# Reading an antibody interface with an L7ae-like protein

The starting design is an antibody Fv, with heavy (HC) and light (LC) variable domains, set against a 50S ribosomal protein L7ae-like protein from Bacillota, or possibly one domain of it.

Target sequence: MAVHENKVIGLKQTVKAIKQNRAKLVYVAEDANSSLTGPVVEICNKKEIDVEYVKTSRELGLLNGISVCAAVVCILK

Starting design: VH: QVQLVQSGAEVKKPGSSVKVSCKASGGNAFYLKLSWVRQAPGQGLEYLGWILAVFGKTKYNEKFKGRVTITADKSTSTAYMELSSLRSEDTAVYYCARLPLGPGPKDGGYYWGQGTMVTVSS VL: DVVMTQSPLSLPVTLGQPASISCRSSQSVVNSDGNNYLYWFQQRPGQSPRRLIYKASNRDSGVPDRFSGSGSGTDFTLKISRVEAEDVGVYYCMQDLQDPATFGQGTKLEIK

The two are predicted to dock like this:
């Protein structure tokens, strides 16, 4: 049984959570536009927030129960 | 920094099963995409599968046809690979690995466990 | 499965000389994002593998700049500009565009 995790989905919500020091870990889709995800990864590295990669944004969306692609998903503290 | 530490060497008889553990320290295996790769003596690398336990997702190399089961335990920060119906050709070093597709951790976090030798002999 | 073919399989090299390893995939490893999902690993004697190059041409942190990767689509090359004694080991290419990820057979680099 999957453990319920508090999370936010998408670039804007993830950046907000990072700035509020609420981010535990960020998942990034490898096939997403790197001009959009690159800055998120840089902020994560600077703040020592773990980043894990998922191969496609379609898969990342499906893993999180949405029918659209997701470039990033942030697990909250 | 994250390190992957595997269980010790095992000697098994044909037809039995082996379960290799991989403990993540400095992080939690439950949140990591962890891959399993093996290397028979004097041979190359062969991919077994991966787990991303937080999402309840596993993927297996079909070559093993259900002989491989990969799990993870959040409370112990440990992933497991179980290979059943062992044969002599399953004799190999088994690695757990964190194989990011992009840049790795800036502080040089560990990507591969130290390996676990599994010997299958009668 | 995507078959990865390396050549040569054995590569004796004089210290200080360049080395070049070829890797060819049976299918394109280019994703819709334009990147080549092609990776190079080094395995020194008695050690676990270590990633050198990700996405065909990007060096990992701490990898000497004498290592470089190039290529696109199905044809890839790892080059070592000046071989040092510490470079002895087996080099593997790997694709991770298609499941399962697959490795080349390995190229054993030795100092002659």
């Amino acid at each position: 049984m999957a453990v319920h995790e508090n999370k936010v989905i998408g670039l804007k919500q993830t950046v907000k959570a990072i700035k509020q020091n609420r981010a535990k870990l960020v998942y990034v889709a490898e096939d997403a536009n790197s001009s959009l995800t690159g800055p998120v990864v840089e902020i994560c590295n600077k703040k020592e927030i773990d980043v894990e990669y998922v191969k496609t944004s379609r898969e990342l969306g499906l893993l999180n129960g949405i029918s659209v692609c997701a470039a990033v998903v942030c697990i909250l503290k | 920094q994250v390190q992957l530490v595997q269980s010790g060497a095992e000697v098994k008889k044909p037809g039995s099963s082996v379960k290799v553990s991989c403990k993540a320290s400095g992080g939690n295996a439950f949140y990591l995409k962890l891959s399993w790769v093996r290397q028979a003596p004097g041979q190359g690398l062969e991919y077994l599968g991966w787990i991303l336990a937080v999402f309840g997702k596993t993927k297996y190399n079909e070559k093993f046809k259900g002989r491989v089961t990969i799990t993870a335990d959040k409370s112990t920060s440990t992933a497991y690979m179980e290979l059943s119906s062992l044969r002599s050709e399953d004799t190999a070093v088994y690695y757990c690995a964190r194989l990011p597709l992009g840049p790795g951790p800036k502080d040089g976090g560990y990507y591969w466990g130290q390996g676990t030798m599994v010997t299958v002999s009668s | 499965d995507v078959v990865m073919t390396q050549s040569p399989l054995s590569l004796p090299v004089t210290l200080g000389q360049p080395a070049s390893i070829s890797c060819r995939s049976s299918q394109s490893v280019v994703n819709s994002d334009g990147n080549n999902y092609l990776y190079w690993f080094q395995q020194r004697p008695g050690q676990s593998p270590r990633r050198l190059i990700y996405k065909a041409s990007n060096r990992d942190s701490g990898v000497p700049d004498r290592f470089s990767g190039s290529g696109s689509g199905t044809d890839f090359t790892l080059k070592i500009s000046r071989v040092e004694a510490e470079d002895v080991g087996v080099y593997y290419c790997m694709q991770d565009l298609q499941d399962p990820a697959t490795f080349g057979q390995g190229t054993k680099l030795e100092i002659k």

Every structure and outcome here is a computed prediction, plausible but untested by experiment. Numbering runs sequentially along each chain, and residues without an HC or LC label belong to the target.

In CDR-H2, HC F55 lies against the largely nonpolar surface of target Y27, L63 and N64, flanked by HC V54 and HC K57. In CDR-H1, HC Y31 hydrogen-bonds to E5 and K24, and through backbone to Y27. Salt bridges join HC R98 to E52, HC K74 to E5, LC K55 to E30, and both LC D96 and LC D99 to target K55. Each round mutates the incumbent, the best design so far.

## Round 1: HC Y31M and HC K106S

Between the incumbent and this variant, neither is predicted to be the better binder, so the incumbent stays. Methionine trades the tyrosine's side-chain hydrogen bonds for nonpolar contact with K24, L25 and I75. In CDR-H3, HC S106 loses the lysine's contact with N45 and only grazes V51. The pose shifts, and gains and losses appear to cancel.

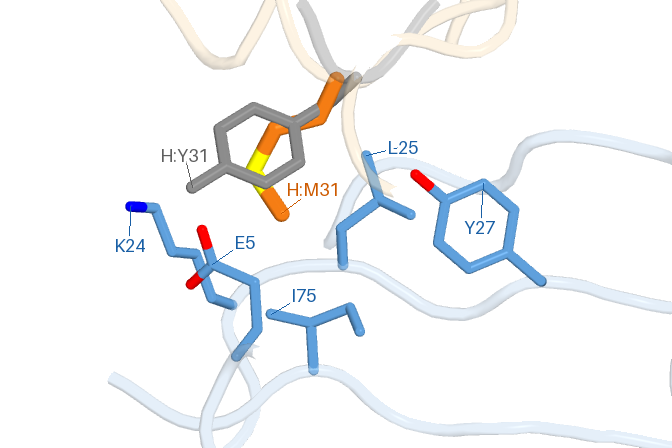
HC Y31M, with the old side chain gray, the new one orange, and target E5, K24, L25, Y27 and I75 blue. Here and below, any dashes link polar atoms that lie close in one sampled model; only those that persist from model to model count as bonds in the text.

## Round 2: HC F55T and HC P103F

For the complex, this pair is predicted to reduce affinity sharply, and the Fv has no reliable placement. Threonine probably cannot cover Y27 and L63 as the ring does. HC P103 in CDR-H3 has no steady contact, but replacing it could reshape the loop, so either mutation may be responsible.

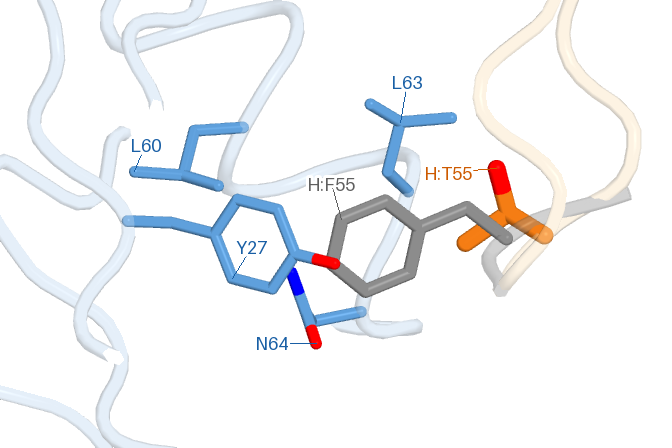
HC F55T beside target Y27, L60, L63 and N64.

## Round 3: LC D99N

Carrying LC D99N, the Fv is expected to bind like the incumbent, which remains. The neutral amide gives up a CDR-L3 salt bridge to target K55. That bridge looks dispensable, perhaps because LC D96 pairs with the same lysine.

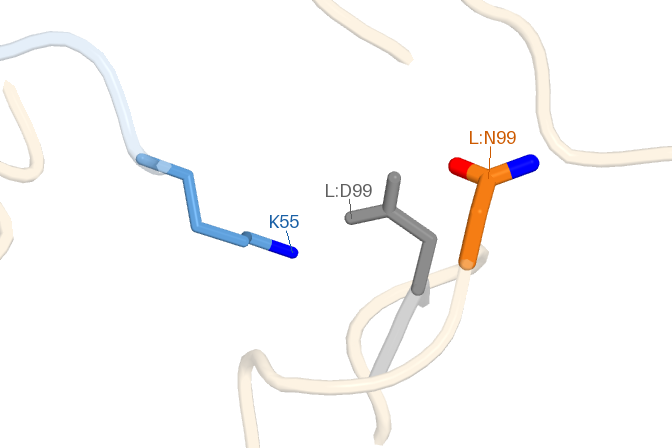
LC D99N with target K55.

## Round 4: HC F55V and HC K106Q

These mutations likely make a far poorer binder than the incumbent, and the modelled pose becomes uncertain. Valine is hydrophobic but may be too short to reach across Y27 and L63. The glutamine, replacing a lysine that touches N45, is not tested separately.

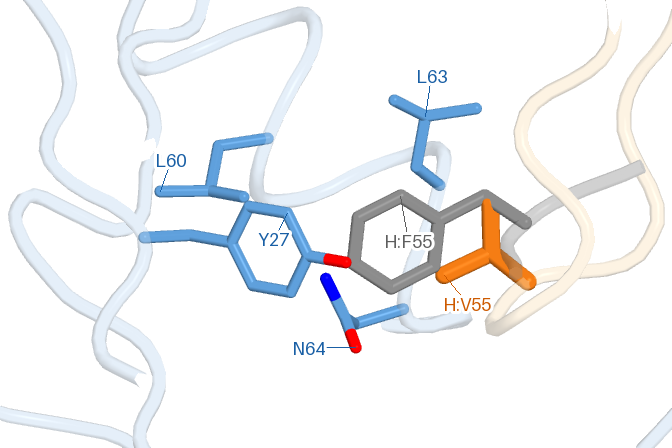
HC F55V near target Y27, L60, L63 and N64.

## Round 5: HC L32G and HC V54R

Neither this variant nor the incumbent comes out ahead in predicted binding, and nothing is carried forward. HC R54 forms a salt bridge with E5 and a hydrogen bond to Y27, where valine simply rests against them. However, it approaches the like-charged K24, and HC Y31 loses its bonds to E5 and K24, which may offset the gain. At HC 32, glycine and leucine alike only brush E52.

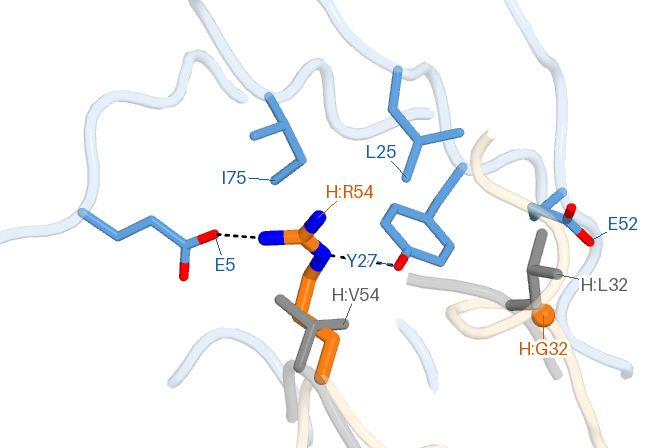
HC V54R and HC L32G among target E5, L25, Y27, E52 and I75.

## Round 6: HC R98E

This charge reversal is computed to be strongly affinity-reducing, leaving no well-defined complex. The CDR-H3 arginine pairs with E52, so glutamate presumably turns attraction into repulsion.

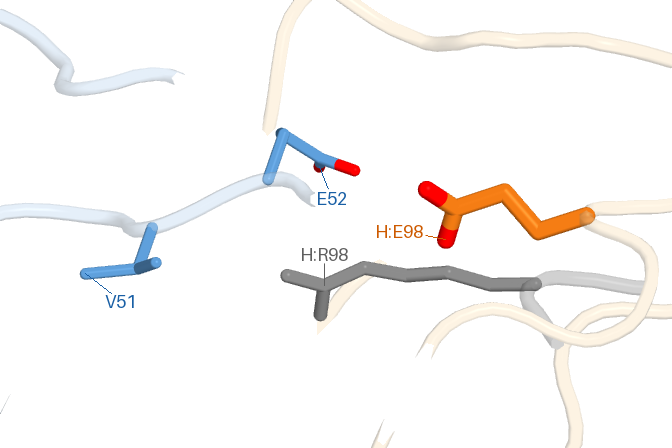
HC R98E with target V51 and E52.

## Round 7: HC F55Q

With HC F55Q, the Fv is predicted to bind far worse than the incumbent and finds no convincing pose. Here the position is isolated. Glutamine has length, but its polar amide seems a poor substitute for a ring against Y27 and L63.

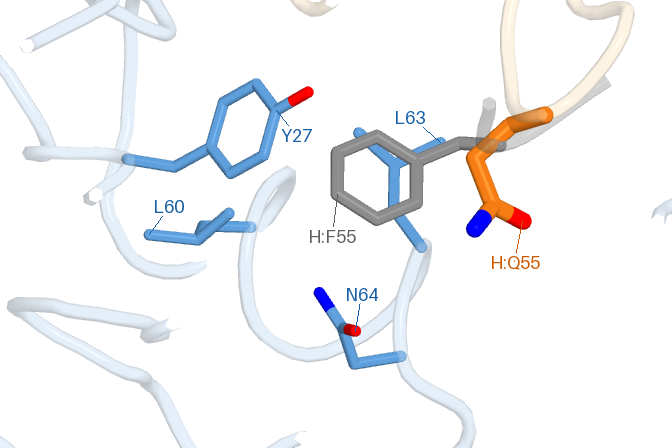
HC F55Q laid onto the earlier design's pose, with target Y27, L60, L63 and N64.

## Round 8: HC F55L

Leucine here is expected to be on par with the incumbent, which keeps its place. It retains contact with Y27 and L63 while letting go of N64. The site therefore seems to need hydrophobic bulk more than aromaticity.

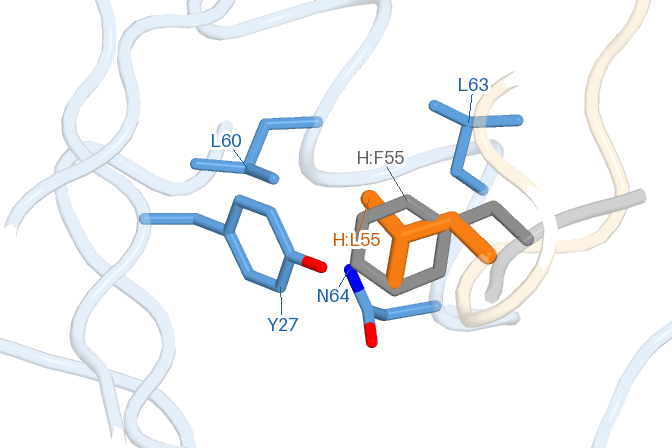
HC F55L beside target Y27, L60, L63 and N64.

## Round 9: HC R98G and LC D99K

Of the two designs, the incumbent is by far the better predicted binder, and the variant cannot be placed with confidence. Glycine removes the bridge to E52 and may loosen CDR-H3, while lysine puts a positive charge where an aspartate meets target K55. Either could be costly.

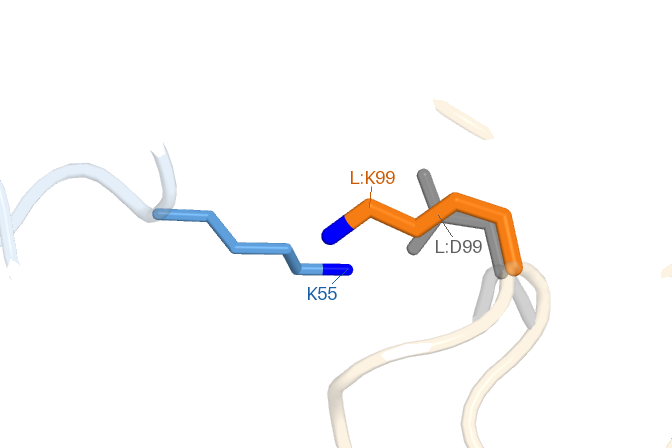
LC D99K laid onto the earlier design's pose, with target K55.

## Round 10: HC F55S

This mutation causes a large fall in modelled affinity, and the binding geometry is unresolved. Small, polar serine would leave Y27 and L63 without the phenylalanine's cover, consistent with a need for nonpolar bulk.

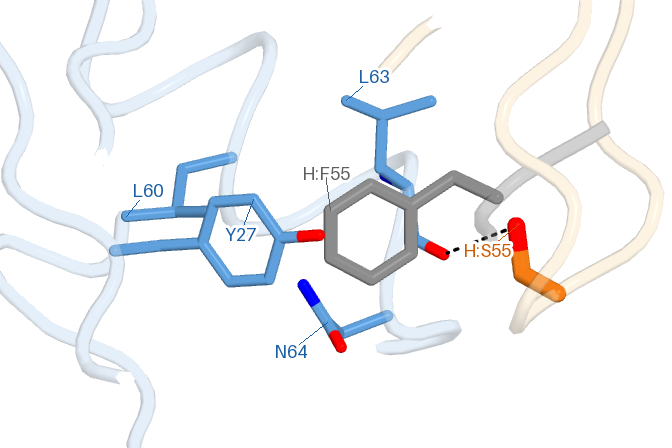
HC F55S near target Y27, L60, L63 and N64.

## Round 11: HC L32R

Carrying HC L32R, the Fv is predicted to bind far better and becomes the incumbent. Where leucine hardly reaches E52, this CDR-H1 arginine forms salt bridges with D50 and E52 and hydrogen-bonds to the V51 backbone. Nearby, HC N28 gains bonds to D50 and the K24 backbone. Matching this acidic stretch apparently outweighs the CDR-H3 contacts lost at E30 and N45.

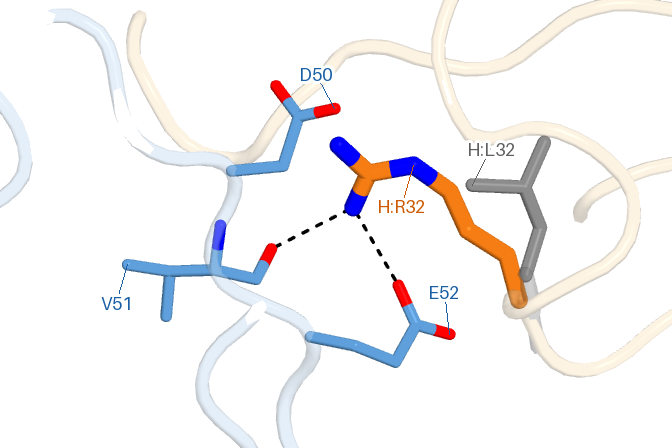
HC L32R with target D50, V51 and E52.

## Round 12: HC L52M

Methionine here gives a better predicted binder, and it joins HC R32 in the incumbent. The CDR-H2 leucine only skims Y27 and L63, whereas the longer, flexible methionine settles against L63. HC V54 also gains contact with Y27 and I75, suggesting a snugger fit across the loop.

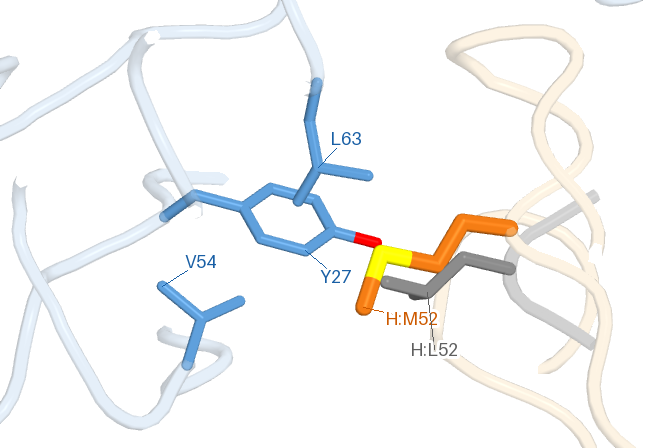
HC L52M beside target Y27, V54 and L63.

## Round 13: HC K57F

Against this variant, the incumbent is much the better binder in the prediction. Both lysine and phenylalanine lean on L63, so that contact does not explain the drop. HC F55 loses V73 and I75, however, and HC R32 loses L25, so the rigid ring may disturb how the heavy chain seats.

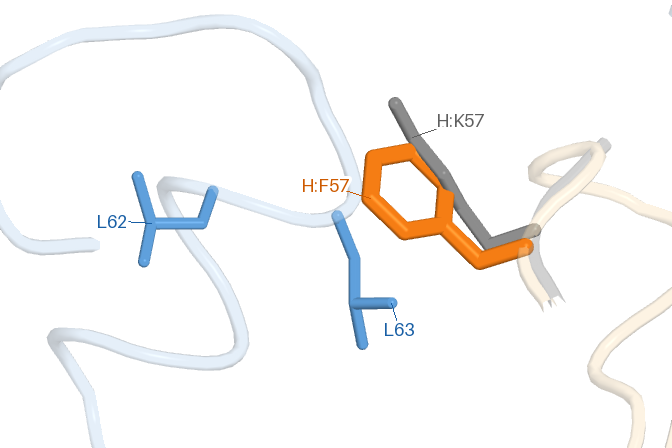
HC K57F with target L62 and L63.

## Round 14: HC Y31E and HC M52Y

Together these are predicted to enhance affinity, and both enter the incumbent. HC E31 replaces a hydrogen bond to K24 with a salt bridge and keeps the backbone bond to Y27. HC Y52 extends beyond methionine's contact with L63 to target Y27 and V54. Charge pairing and broader packing could each help, and their shares cannot be separated.

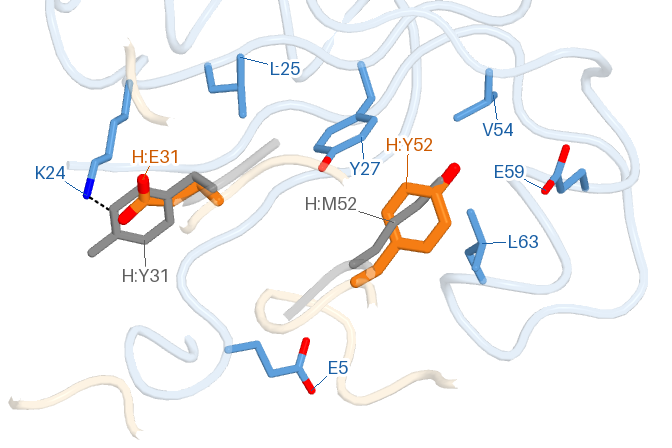
HC Y31E and HC M52Y among target K24, Y27, V54 and L63.

## Round 15: LC D96N

With LC D96N, computed binding resembles the incumbent's, and the aspartate stays. Asparagine loses the salt bridge to target K55 but preserves the backbone hydrogen bond, so the charge itself seems to add little.

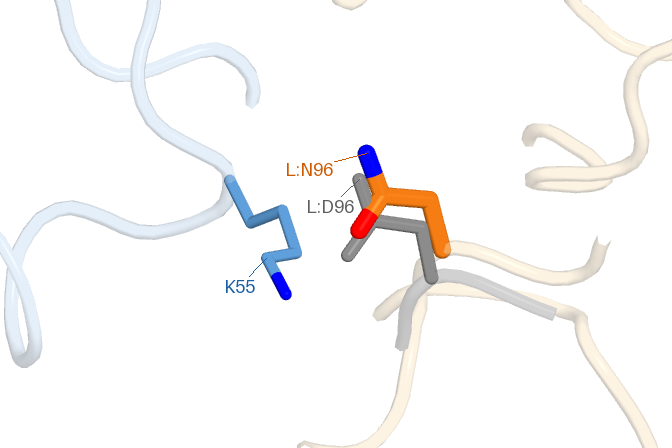
LC D96N with target K55.

## Round 16: HC Y52F and LC N31E

This pair yields a far poorer predicted binder and is set aside. Without the hydroxyl, HC F52 still touches Y27 and L63 but loses target V54. In CDR-L1, glutamate forfeits the asparagine's hydrogen bond to the target K55 backbone and adds negative charge to a loop near E30 and D31. Either mutation, or both, could account for the loss.

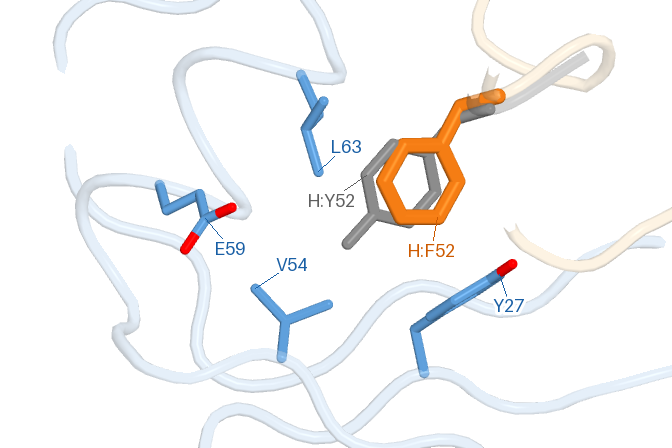
HC Y52F beside target Y27, V54, E59 and L63.

## The final design and what the target wants

The best design is the round 14 variant, which differs from the start by HC Y31E, HC L32R and HC L52Y. It is predicted to bind far better than the start, with a confidently modelled interface.

Final design: VH: QVQLVQSGAEVKKPGSSVKVSCKASGGNAFERKLSWVRQAPGQGLEYLGWIYAVFGKTKYNEKFKGRVTITADKSTSTAYMELSSLRSEDTAVYYCARLPLGPGPKDGGYYWGQGTMVTVSS VL: DVVMTQSPLSLPVTLGQPASISCRSSQSVVNSDGNNYLYWFQQRPGQSPRRLIYKASNRDSGVPDRFSGSGSGTDFTLKISRVEAEDVGVYYCMQDLQDPATFGQGTKLEIK

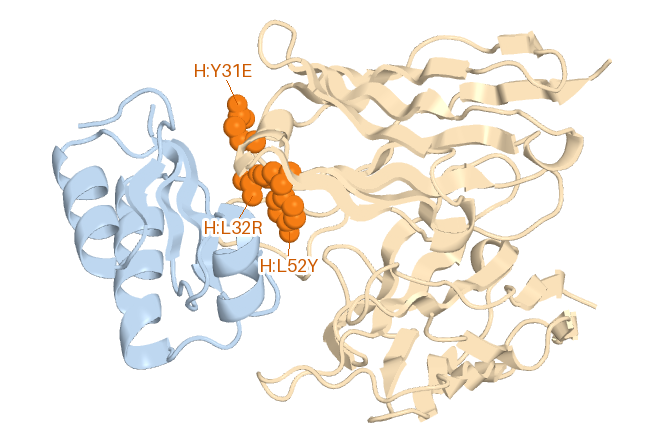
The whole final complex, with the target pale blue, the binder pale orange, and side chains that differ from the start as orange spheres.

The predictions favor hydrophobic cover over target Y27 and L63: phenylalanine or leucine at HC 55, and methionine over leucine at HC 52. Better still is tyrosine at HC 52 together with glutamate at HC 31, facing K24. They also favor arginines at HC 32 and HC 98 against the acidic stretch from D50 to E52. Around target K55, neutralizing either LC D96 or LC D99 is tolerated.

They disfavor small or polar residues at HC 55, an acid at HC 98, and phenylalanine in place of HC K57. The pairs HC R98G with LC D99K, and HC Y52F with LC N31E, are also best avoided, though neither loss can be pinned on a single mutation.